Target, an RNA helicase: MRDPIRILVKKEELTLEGIRQFYINVEREEWKLDTLCDLYETLTITQAVIFINTRRKVDWLTEKMHARDFTVSAMHGDMDQKERDVIMREFRSGSSRVLITTDLLARGIDVQQVSLVINYDLPTNRENYIHRIGRGGRFGRKGVAINMVTEDDKRTLRDIESFYNTSIEEMPLNVADLI

Starting nanobody binder, numbered sequentially along its chain: QVQLQESGGGLVQAGGSLRLSCAASERTFSRYHMGWFRQGPGKEREFAAAITRRGSRTYYADSVKGRFTISRDNDKNTVYLQMNSLKPDDTAVYYCAASGLIIRKKGGGLKFKGYWGQGTQVTVSS

Folding the sequences together gives this model.
Amino acid sequence: MRDPIRILVKKEELTLEGIRQFYINVEREEWKLDTLCDLYETLTITQAVIFINTRRKVDWLTEKMHARDFTVSAMHGDMDQKERDVIMREFRSGSSRVLITTDLLARGIDVQQVSLVINYDLPTNRENYIHRIGRGGRFGRKGVAINMVTEDDKRTLRDIESFYNTSIEEMPLNVADLI
Amino acid sequence: QVQLQESGGGLVQAGGSLRLSCAASERTFSRYHMGWFRQGPGKEREFAAAITRRGSRTYYADSVKGRFTISRDNDKNTVYLQMNSLKPDDTAVYYCAASGLIIRKKGGGLKFKGYWGQGTQVTVSS
């Protein structure tokens, strides 16, 4: 049998072709919040998903963004199902435009109007990367994925590039013109 | 493209004030964060002040905090830097910058990724 990992990556490589993939070198974790908030101000977003690796960090980021008067919703597995259903219903309808979530619920998000995915944290399991960013490129629409990386994340970023045989470029000078 | 033109530089006595202006030629000026950077004699260009695209947040280098005020008028496509209590160490070429992305640096500085003006000289005599 030929290398089955290469066959899977090639298929997933085709899935990623409609998605422009970028990174922002934030250097230190403590600077991610301000960078995200400044980025939010720059982007006109119909809908976006922000991925965080842990439930506690989802709650933390949500509280910090609310304190700065940003409108965001949060979803993770510690919520009861009725709460999650309301949040997803509002997000699917477009009443809620920005959702902060973990990987556990990533496969349950099937929203055709999502144009932007932000990895606040790079996925710890590289196979989750395509499940996260595939939201932005579904049904032939072009999407944007932005990865916030610290200096410690550079190896992980390159591992993701190699695993999917894709390119994740530094966020360009004209980001305000791209979106 | 965004084109930026600084004005308002000049010679001023220590303790005095100057107001710098930066006019943009691009109608989408309001989509950019704006900043002022400076380069003193024999020094590297350093961050001085920044303001977000909507004006909701401002940032200052420690060396100018309390003395400099950045503001913007999006209807006039102009950003201003009010510089009070000027010191000889403030002598520099001051550059206006526009960026869709603000990057944090060690030491409290910011890095802009975008467009730059040609600079205006500010000289503070003792």

All structures and binding outcomes here are computed predictions, not measurements.

## Round 1

Binder Arg31 rests on target Ala176, Arg57 forms salt bridges with target Asp34 and Asp38, and Lys106 lies against target Trp31. Would the swaps p.Arg31Asp, p.Arg57Tyr and p.Lys106Ile make predicted binding suffer?

Yes, severely, so the start remains the best design so far. No reliable complex emerges. Removing positive charge probably suits this acidic surface poorly.

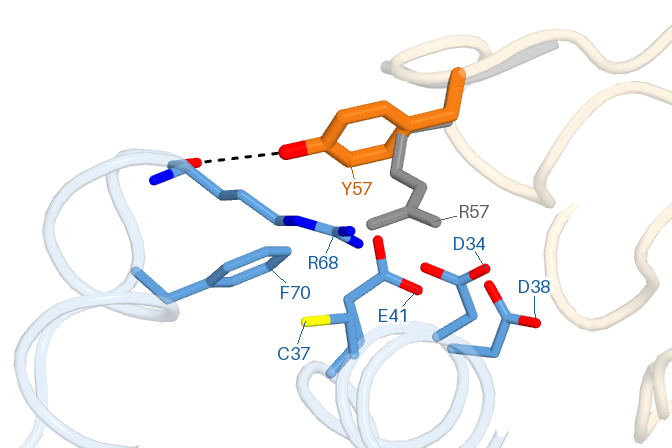
Binder swap p.Arg57Tyr, old side chain gray and new orange, with target residues including Asp34 and Asp38 in blue. Throughout, dashed lines are the polar contacts of just the one model drawn; the description keeps to bonds found in a majority of the models.

## Round 2

Binder His33 hydrogen-bonds to target Thr42 and the Asp38 backbone, Tyr59 bonds to target Asp38, and Tyr115 grazes target Asn174. If we make p.His33Met, p.Tyr59Met and p.Tyr115Gly, do we lose predicted affinity?

Yes, it falls. The binder's placement becomes uncertain, but methionine probably cannot replace those hydrogen bonds.

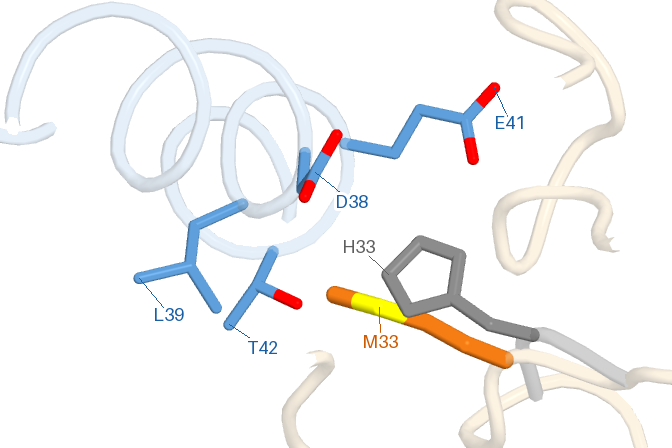
Binder swap p.His33Met beside target Asp38 and Thr42.

## Round 3

Binder Arg53 bonds to target Glu41's backbone, Gly100's backbone bonds to target Thr42, and Lys105 brushes target Glu27 and Trp31. Is a variant with p.Arg53Leu, p.Gly100Tyr and p.Lys105Ser expected to gain or lose affinity?

It is predicted to gain, becoming the best design so far. Leu53 rests on target Thr42 while its backbone bonds to target Glu41. Tyr100 keeps the backbone bond and covers target Thr42, Leu43, Met171, Val175 and Ala176. Added nonpolar contact may help, though no swap is tested alone.

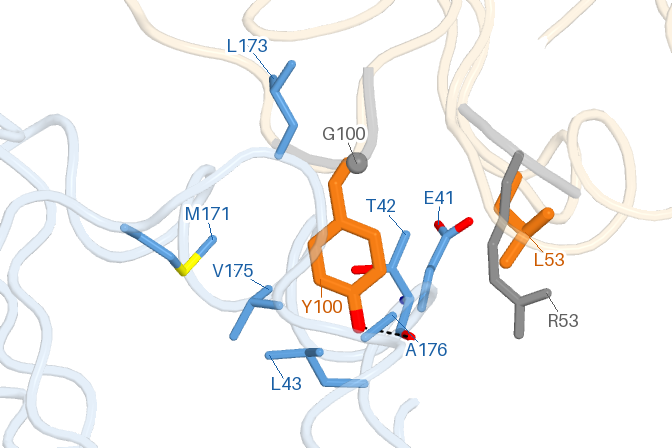
Binder swaps p.Gly100Tyr and p.Arg53Leu with target Glu41, Thr42 and Val175.

## Round 4

Binder Leu53 and Tyr100 lean on target Thr42, while Arg104 lies against target Trp31 and pairs with target Asp34. Does a variant with p.Leu53Arg, p.Tyr100Gly and p.Arg104Pro hold on more tightly in the model?

Seemingly not; its predicted grip loosens. Arg53 only skims the target, Gly100 makes a backbone bond with target Leu173, and Pro104 retains just target Trp31. Lost contact with target Thr42 and Asp34 may contribute.

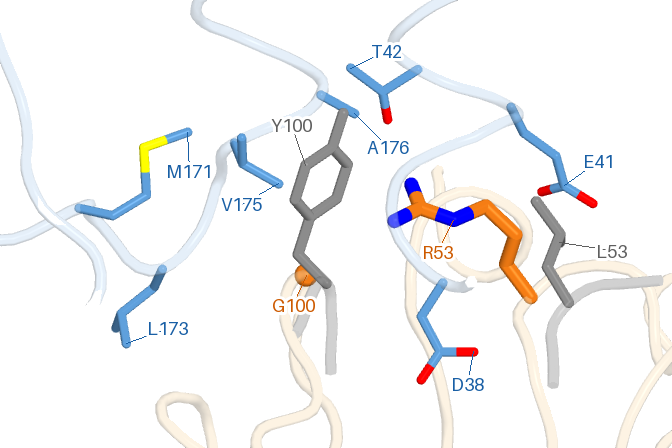
Binder swaps p.Tyr100Gly and p.Leu53Arg with target Glu41, Thr42 and Leu173.

## Round 5

Binder His33 sits against target Asp38 and Thr42, and Gly114 grazes target Leu173. If p.His33Phe and p.Gly114Arg were made, would predicted binding suffer?

Yes, greatly, with no dependable binding arrangement. Phenylalanine cannot supply histidine's hydrogen bond to target Asp38's backbone, and arginine may crowd the space glycine leaves.

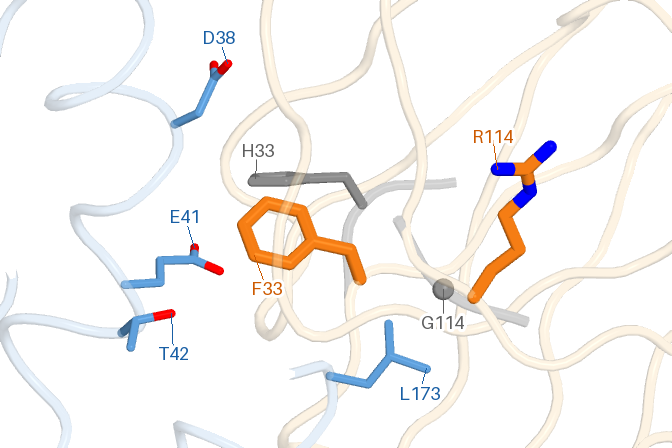
Binder swaps p.His33Phe and p.Gly114Arg with target Asp38, Thr42 and Leu173.

## Round 6

Binder Arg57 now forms salt bridges with target Asp38 and Glu41, while Gly114 skims target Leu173. Do we lose predicted affinity with p.Arg57Leu and p.Gly114Ser?

Yes, it falls sharply, and the binder cannot be reliably placed. Leucine's inability to pair with acids is a plausible cause, as is losing glycine's flexibility.

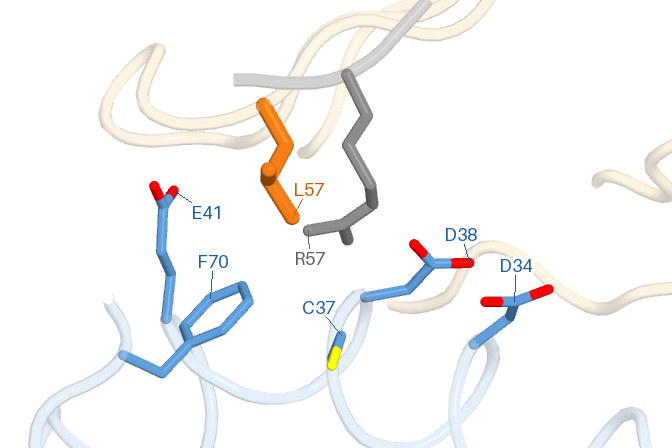
Binder swap p.Arg57Leu near target Asp34, Asp38 and Glu41.

## Round 7

Binder Leu53 touches target Thr42, while Arg57 and Tyr59 both engage target Asp38. Are p.Leu53Asn, p.Arg57Phe and p.Tyr59His likely to raise or lower computed affinity?

They lower it greatly, leaving no trustworthy complex. Phenylalanine offers bulk without charge, so the polar network around target Asp38 probably weakens.

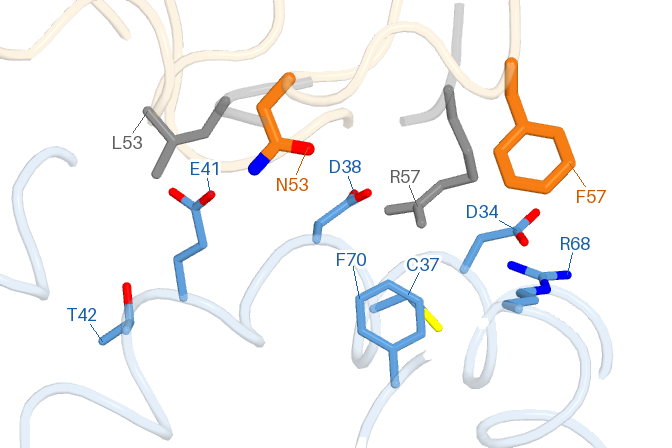
Binder swaps p.Arg57Phe and p.Leu53Asn with target Asp38, Glu41 and Thr42.

## Round 8

Binder Thr52 hydrogen-bonds to target Glu41, Lys106 brushes target Glu27 and Trp31, and Tyr115 rests on target Leu173. Do p.Thr52His, p.Lys106His and p.Tyr115Val tighten the modelled grip?

Seemingly not; it loosens drastically. Histidine may be too bulky at binder position 52, but the structure is too uncertain to show a cause.

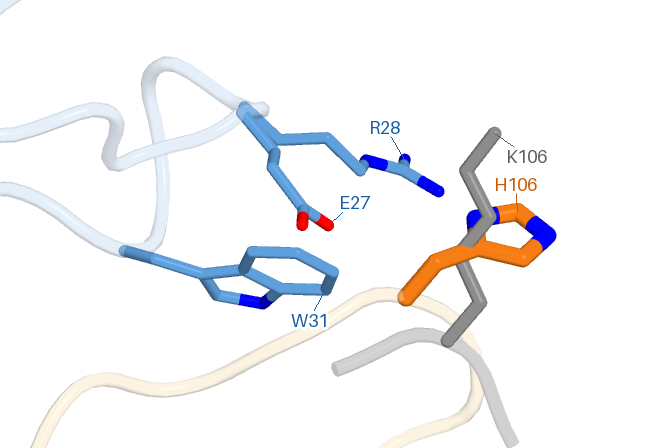
Binder swap p.Lys106His near target Glu27, Arg28 and Trp31.

## Round 9

Binder His33 nestles against target Asp38 and Thr42, and Tyr115 against target Leu173. In your view, would p.His33Trp and p.Tyr115Phe make the modelled binder stick better?

No, predicted binding is far worse, without a convincing placement. Phenylalanine removes only a hydroxyl, so the much larger tryptophan is the likelier culprit.

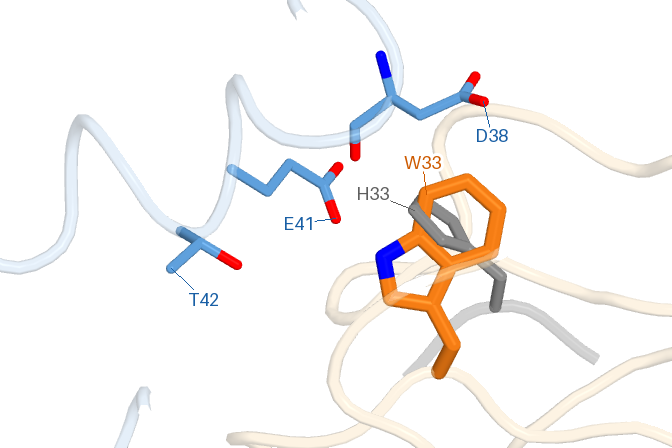
Binder swap p.His33Trp beside target Asp38, Glu41 and Thr42.

## Round 10

Binder His33 bonds to target Asp38's backbone, Arg54 lies against target Glu41, and Lys113 touches target Leu173. Would predicted binding suffer with p.His33Thr, p.Arg54His and p.Lys113Phe?

Yes, badly, and the new contacts cannot be established. Threonine is polar but may be too short to stand in for His33.

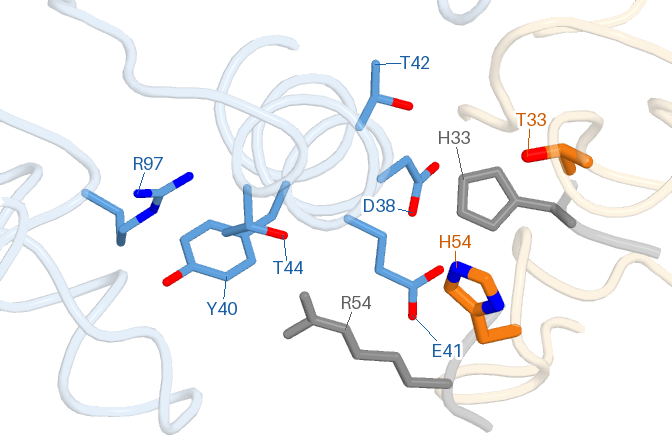
Binder swaps p.Arg54His and p.His33Thr with target Asp38, Glu41 and Thr42.

## Round 11

Binder Arg54 touches target Glu41 and bonds to it through its own backbone; Arg57 pairs with target Asp38 and Glu41. If we make p.Arg54Ile and p.Arg57Ala, do we lose predicted affinity?

Yes, it falls. Ile54 preserves its predecessor's contacts, whereas Ala57 has no lasting contact, suggesting that the missing salt bridges matter.

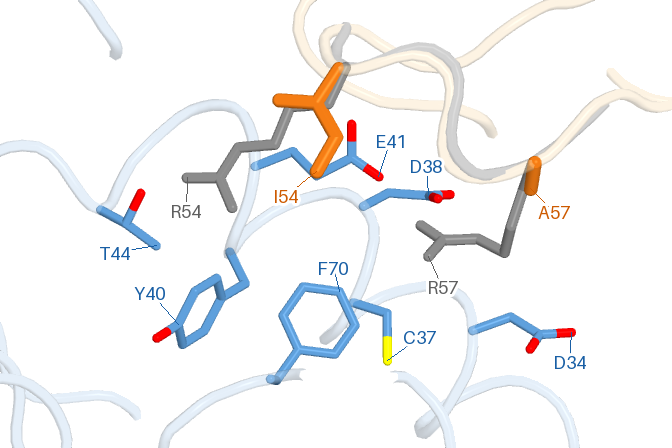
Binder swaps p.Arg57Ala and p.Arg54Ile with target Asp38 and Glu41.

## Round 12

Binder Arg31 pairs with target Asp177, Arg54 touches target Glu41, and Tyr100 covers the patch around target Thr42. Should we expect p.Arg31Asn, p.Arg54Lys and p.Tyr100Gly to gain or lose affinity?

Likely neither; predicted affinity holds, and the swaps are not kept. Asn31 hydrogen-bonds to target Asp177, Lys54 keeps the old contacts, and Gly100 bonds to target Leu173's backbone. Either tyrosine is dispensable or other contacts compensate.

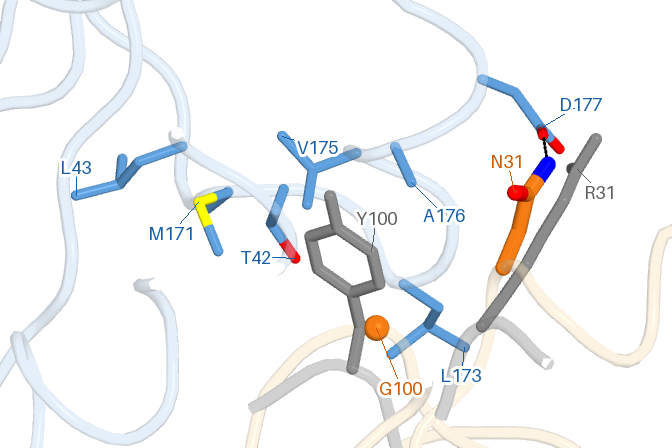
Binder swaps p.Tyr100Gly and p.Arg31Asn with target Thr42, Leu173 and Asp177.

## Round 13

Binder Arg31 pairs with target Asp177, Thr52 bonds to target Glu41, and Gly114 grazes target Leu173. Does the modelled binder hold tighter with p.Arg31Gln, p.Thr52Ala and p.Gly114Phe?

Seemingly not; its predicted grip is far weaker, with no credible complex. Since Arg31 seemed replaceable in round 12, losing threonine's hydroxyl or adding bulk at binder position 114 is more suspect.

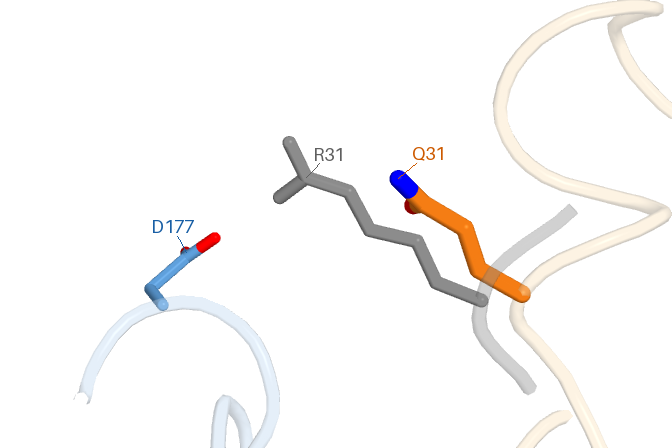
Binder swap p.Arg31Gln beside target Asp177.

## Round 14

Binder Tyr100 covers target Thr42, Ser105 brushes target Trp31, and Lys113 touches target Leu173. Would you expect p.Tyr100Gly, p.Ser105Arg and p.Lys113Arg to make the binder stick better?

No, predicted binding stays roughly level, and the best design so far stands. Gly100 bonds to target Leu173's backbone, while Arg105 and Arg113 form salt bridges with target Glu27 and Glu170 respectively, perhaps offsetting the lost ring.

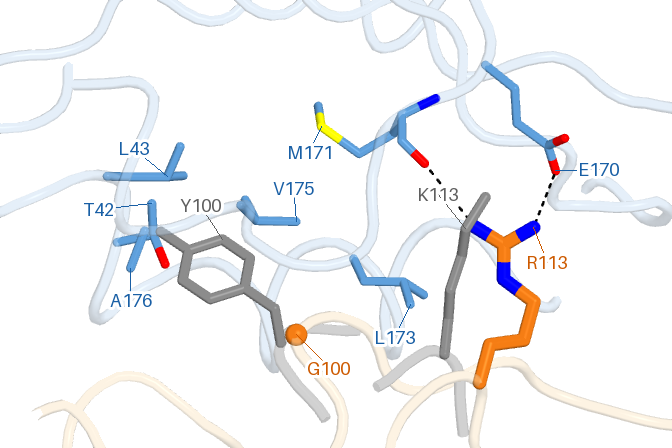
Binder swaps p.Tyr100Gly and p.Lys113Arg with target Thr42, Glu170 and Leu173.

## Round 15

Binder Ser56 hydrogen-bonds to target Glu41, while Arg104 rests on target Trp31 and pairs with target Asp34. If p.Ser56His and p.Arg104Gln were made, would predicted binding suffer?

No, it would improve, making this the best design so far. His56 has no persistent contact, while Gln104 still touches target Trp31 and hydrogen-bonds to target Asp34. Binder Arg57 trades its salt bridge with target Glu41 for one with target Asp34, so neutral glutamine may free that acid for another partner.

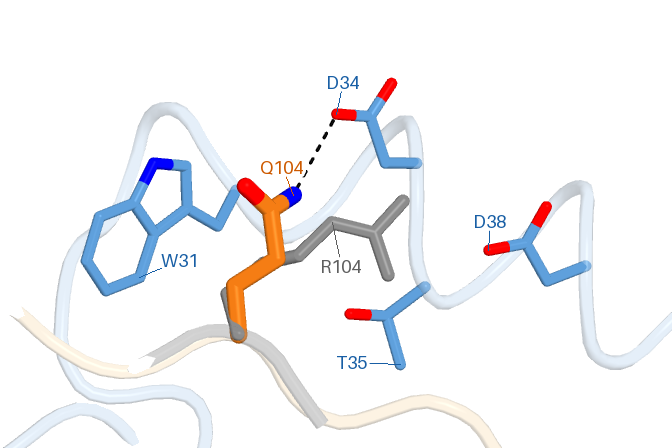
Binder swap p.Arg104Gln near target Trp31 and Asp34.

## Round 16

Binder Tyr59 bonds to target Asp38, Lys106's backbone bonds to target Glu27, and Tyr115 skims target Asn174. Do we lose predicted affinity with p.Tyr59Lys, p.Lys106Asp and p.Tyr115Asn?

Yes, it drops steeply, leaving the placement unclear. Aspartate may repel target Glu27, and flexible lysine may not reproduce Tyr59's bond.

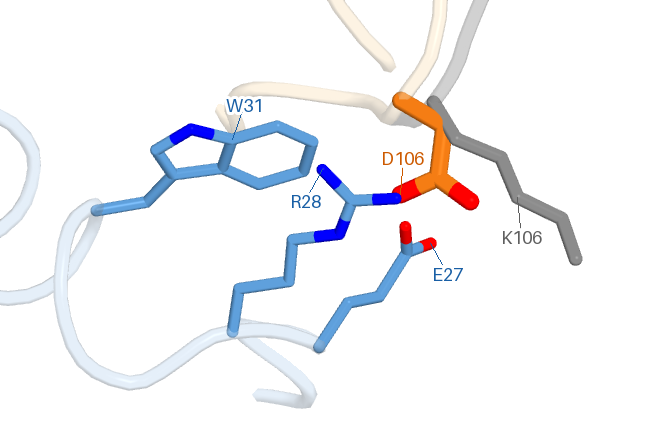
Binder swap p.Lys106Asp near target Glu27, Arg28 and Trp31.

## Round 17

Binder Arg54 touches target Glu41 and Phe70, Gln104 bonds to target Asp34, and Ser105 grazes target Glu27 and Trp31. Is a variant with p.Arg54Ile, p.Gln104Arg and p.Ser105Tyr expected to gain or lose affinity?

It is predicted to lose. Ile54 misses target Phe70, Arg104 pairs with target Asp38, and Tyr105 remains peripheral. Binder Arg57 no longer rests on target Asp34, hinting that the arginines compete for this acidic patch.

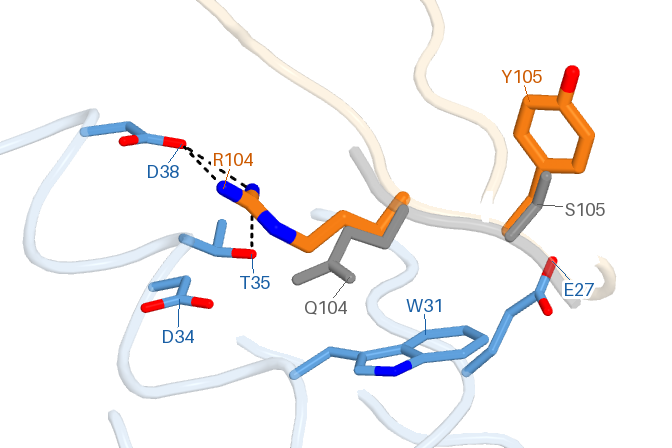
Binder swaps p.Gln104Arg and p.Ser105Tyr with target Trp31, Asp34 and Asp38.

## What the predictions favor

The overall best design comes from round 15: QVQLQESGGGLVQAGGSLRLSCAASERTFSRYHMGWFRQGPGKEREFAAAITLRGHRTYYADSVKGRFTISRDNDKNTVYLQMNSLKPDDTAVYYCAASYLIIQSKGGGLKFKGYWGQGTQVTVSS

It carries p.Arg53Leu, p.Ser56His, p.Gly100Tyr, p.Arg104Gln and p.Lys105Ser. It is predicted to bind far better than the start, with moderate confidence in its interface.

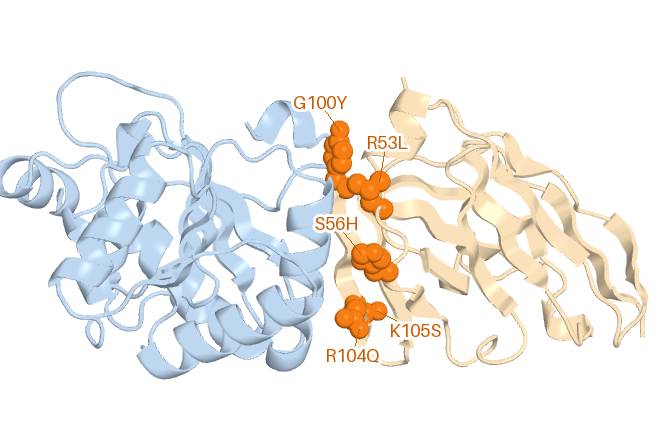
The final complex, target pale blue and binder pale orange, with side chains changed from the start as orange spheres.

The predictions favor precise polar partners for the target's acidic helix around Asp34, Asp38 and Glu41: histidine at binder position 33, positive arginine at 57 and hydrogen-bonding tyrosine at 59. They also favor nonpolar Leu53 against target Thr42 and neutral, polar Gln104 beside target Trp31 and Asp34. Binder Tyr100 adds packing but appears replaceable. Binder Leu101 and Ile103 supply hydrophobic contact with target Ile24, though neither is varied, while binder Arg54 rests on target Glu41 and binder Lys113 pairs with target Glu170.

In the binder, the predictions discourage replacing His33, Thr52 or Tyr59, removing Arg57's charge, and enlarging Gly114. Designs altering Lys106 or Tyr115 also fare worse. Because swaps always come in groups, each single-position preference remains an inference.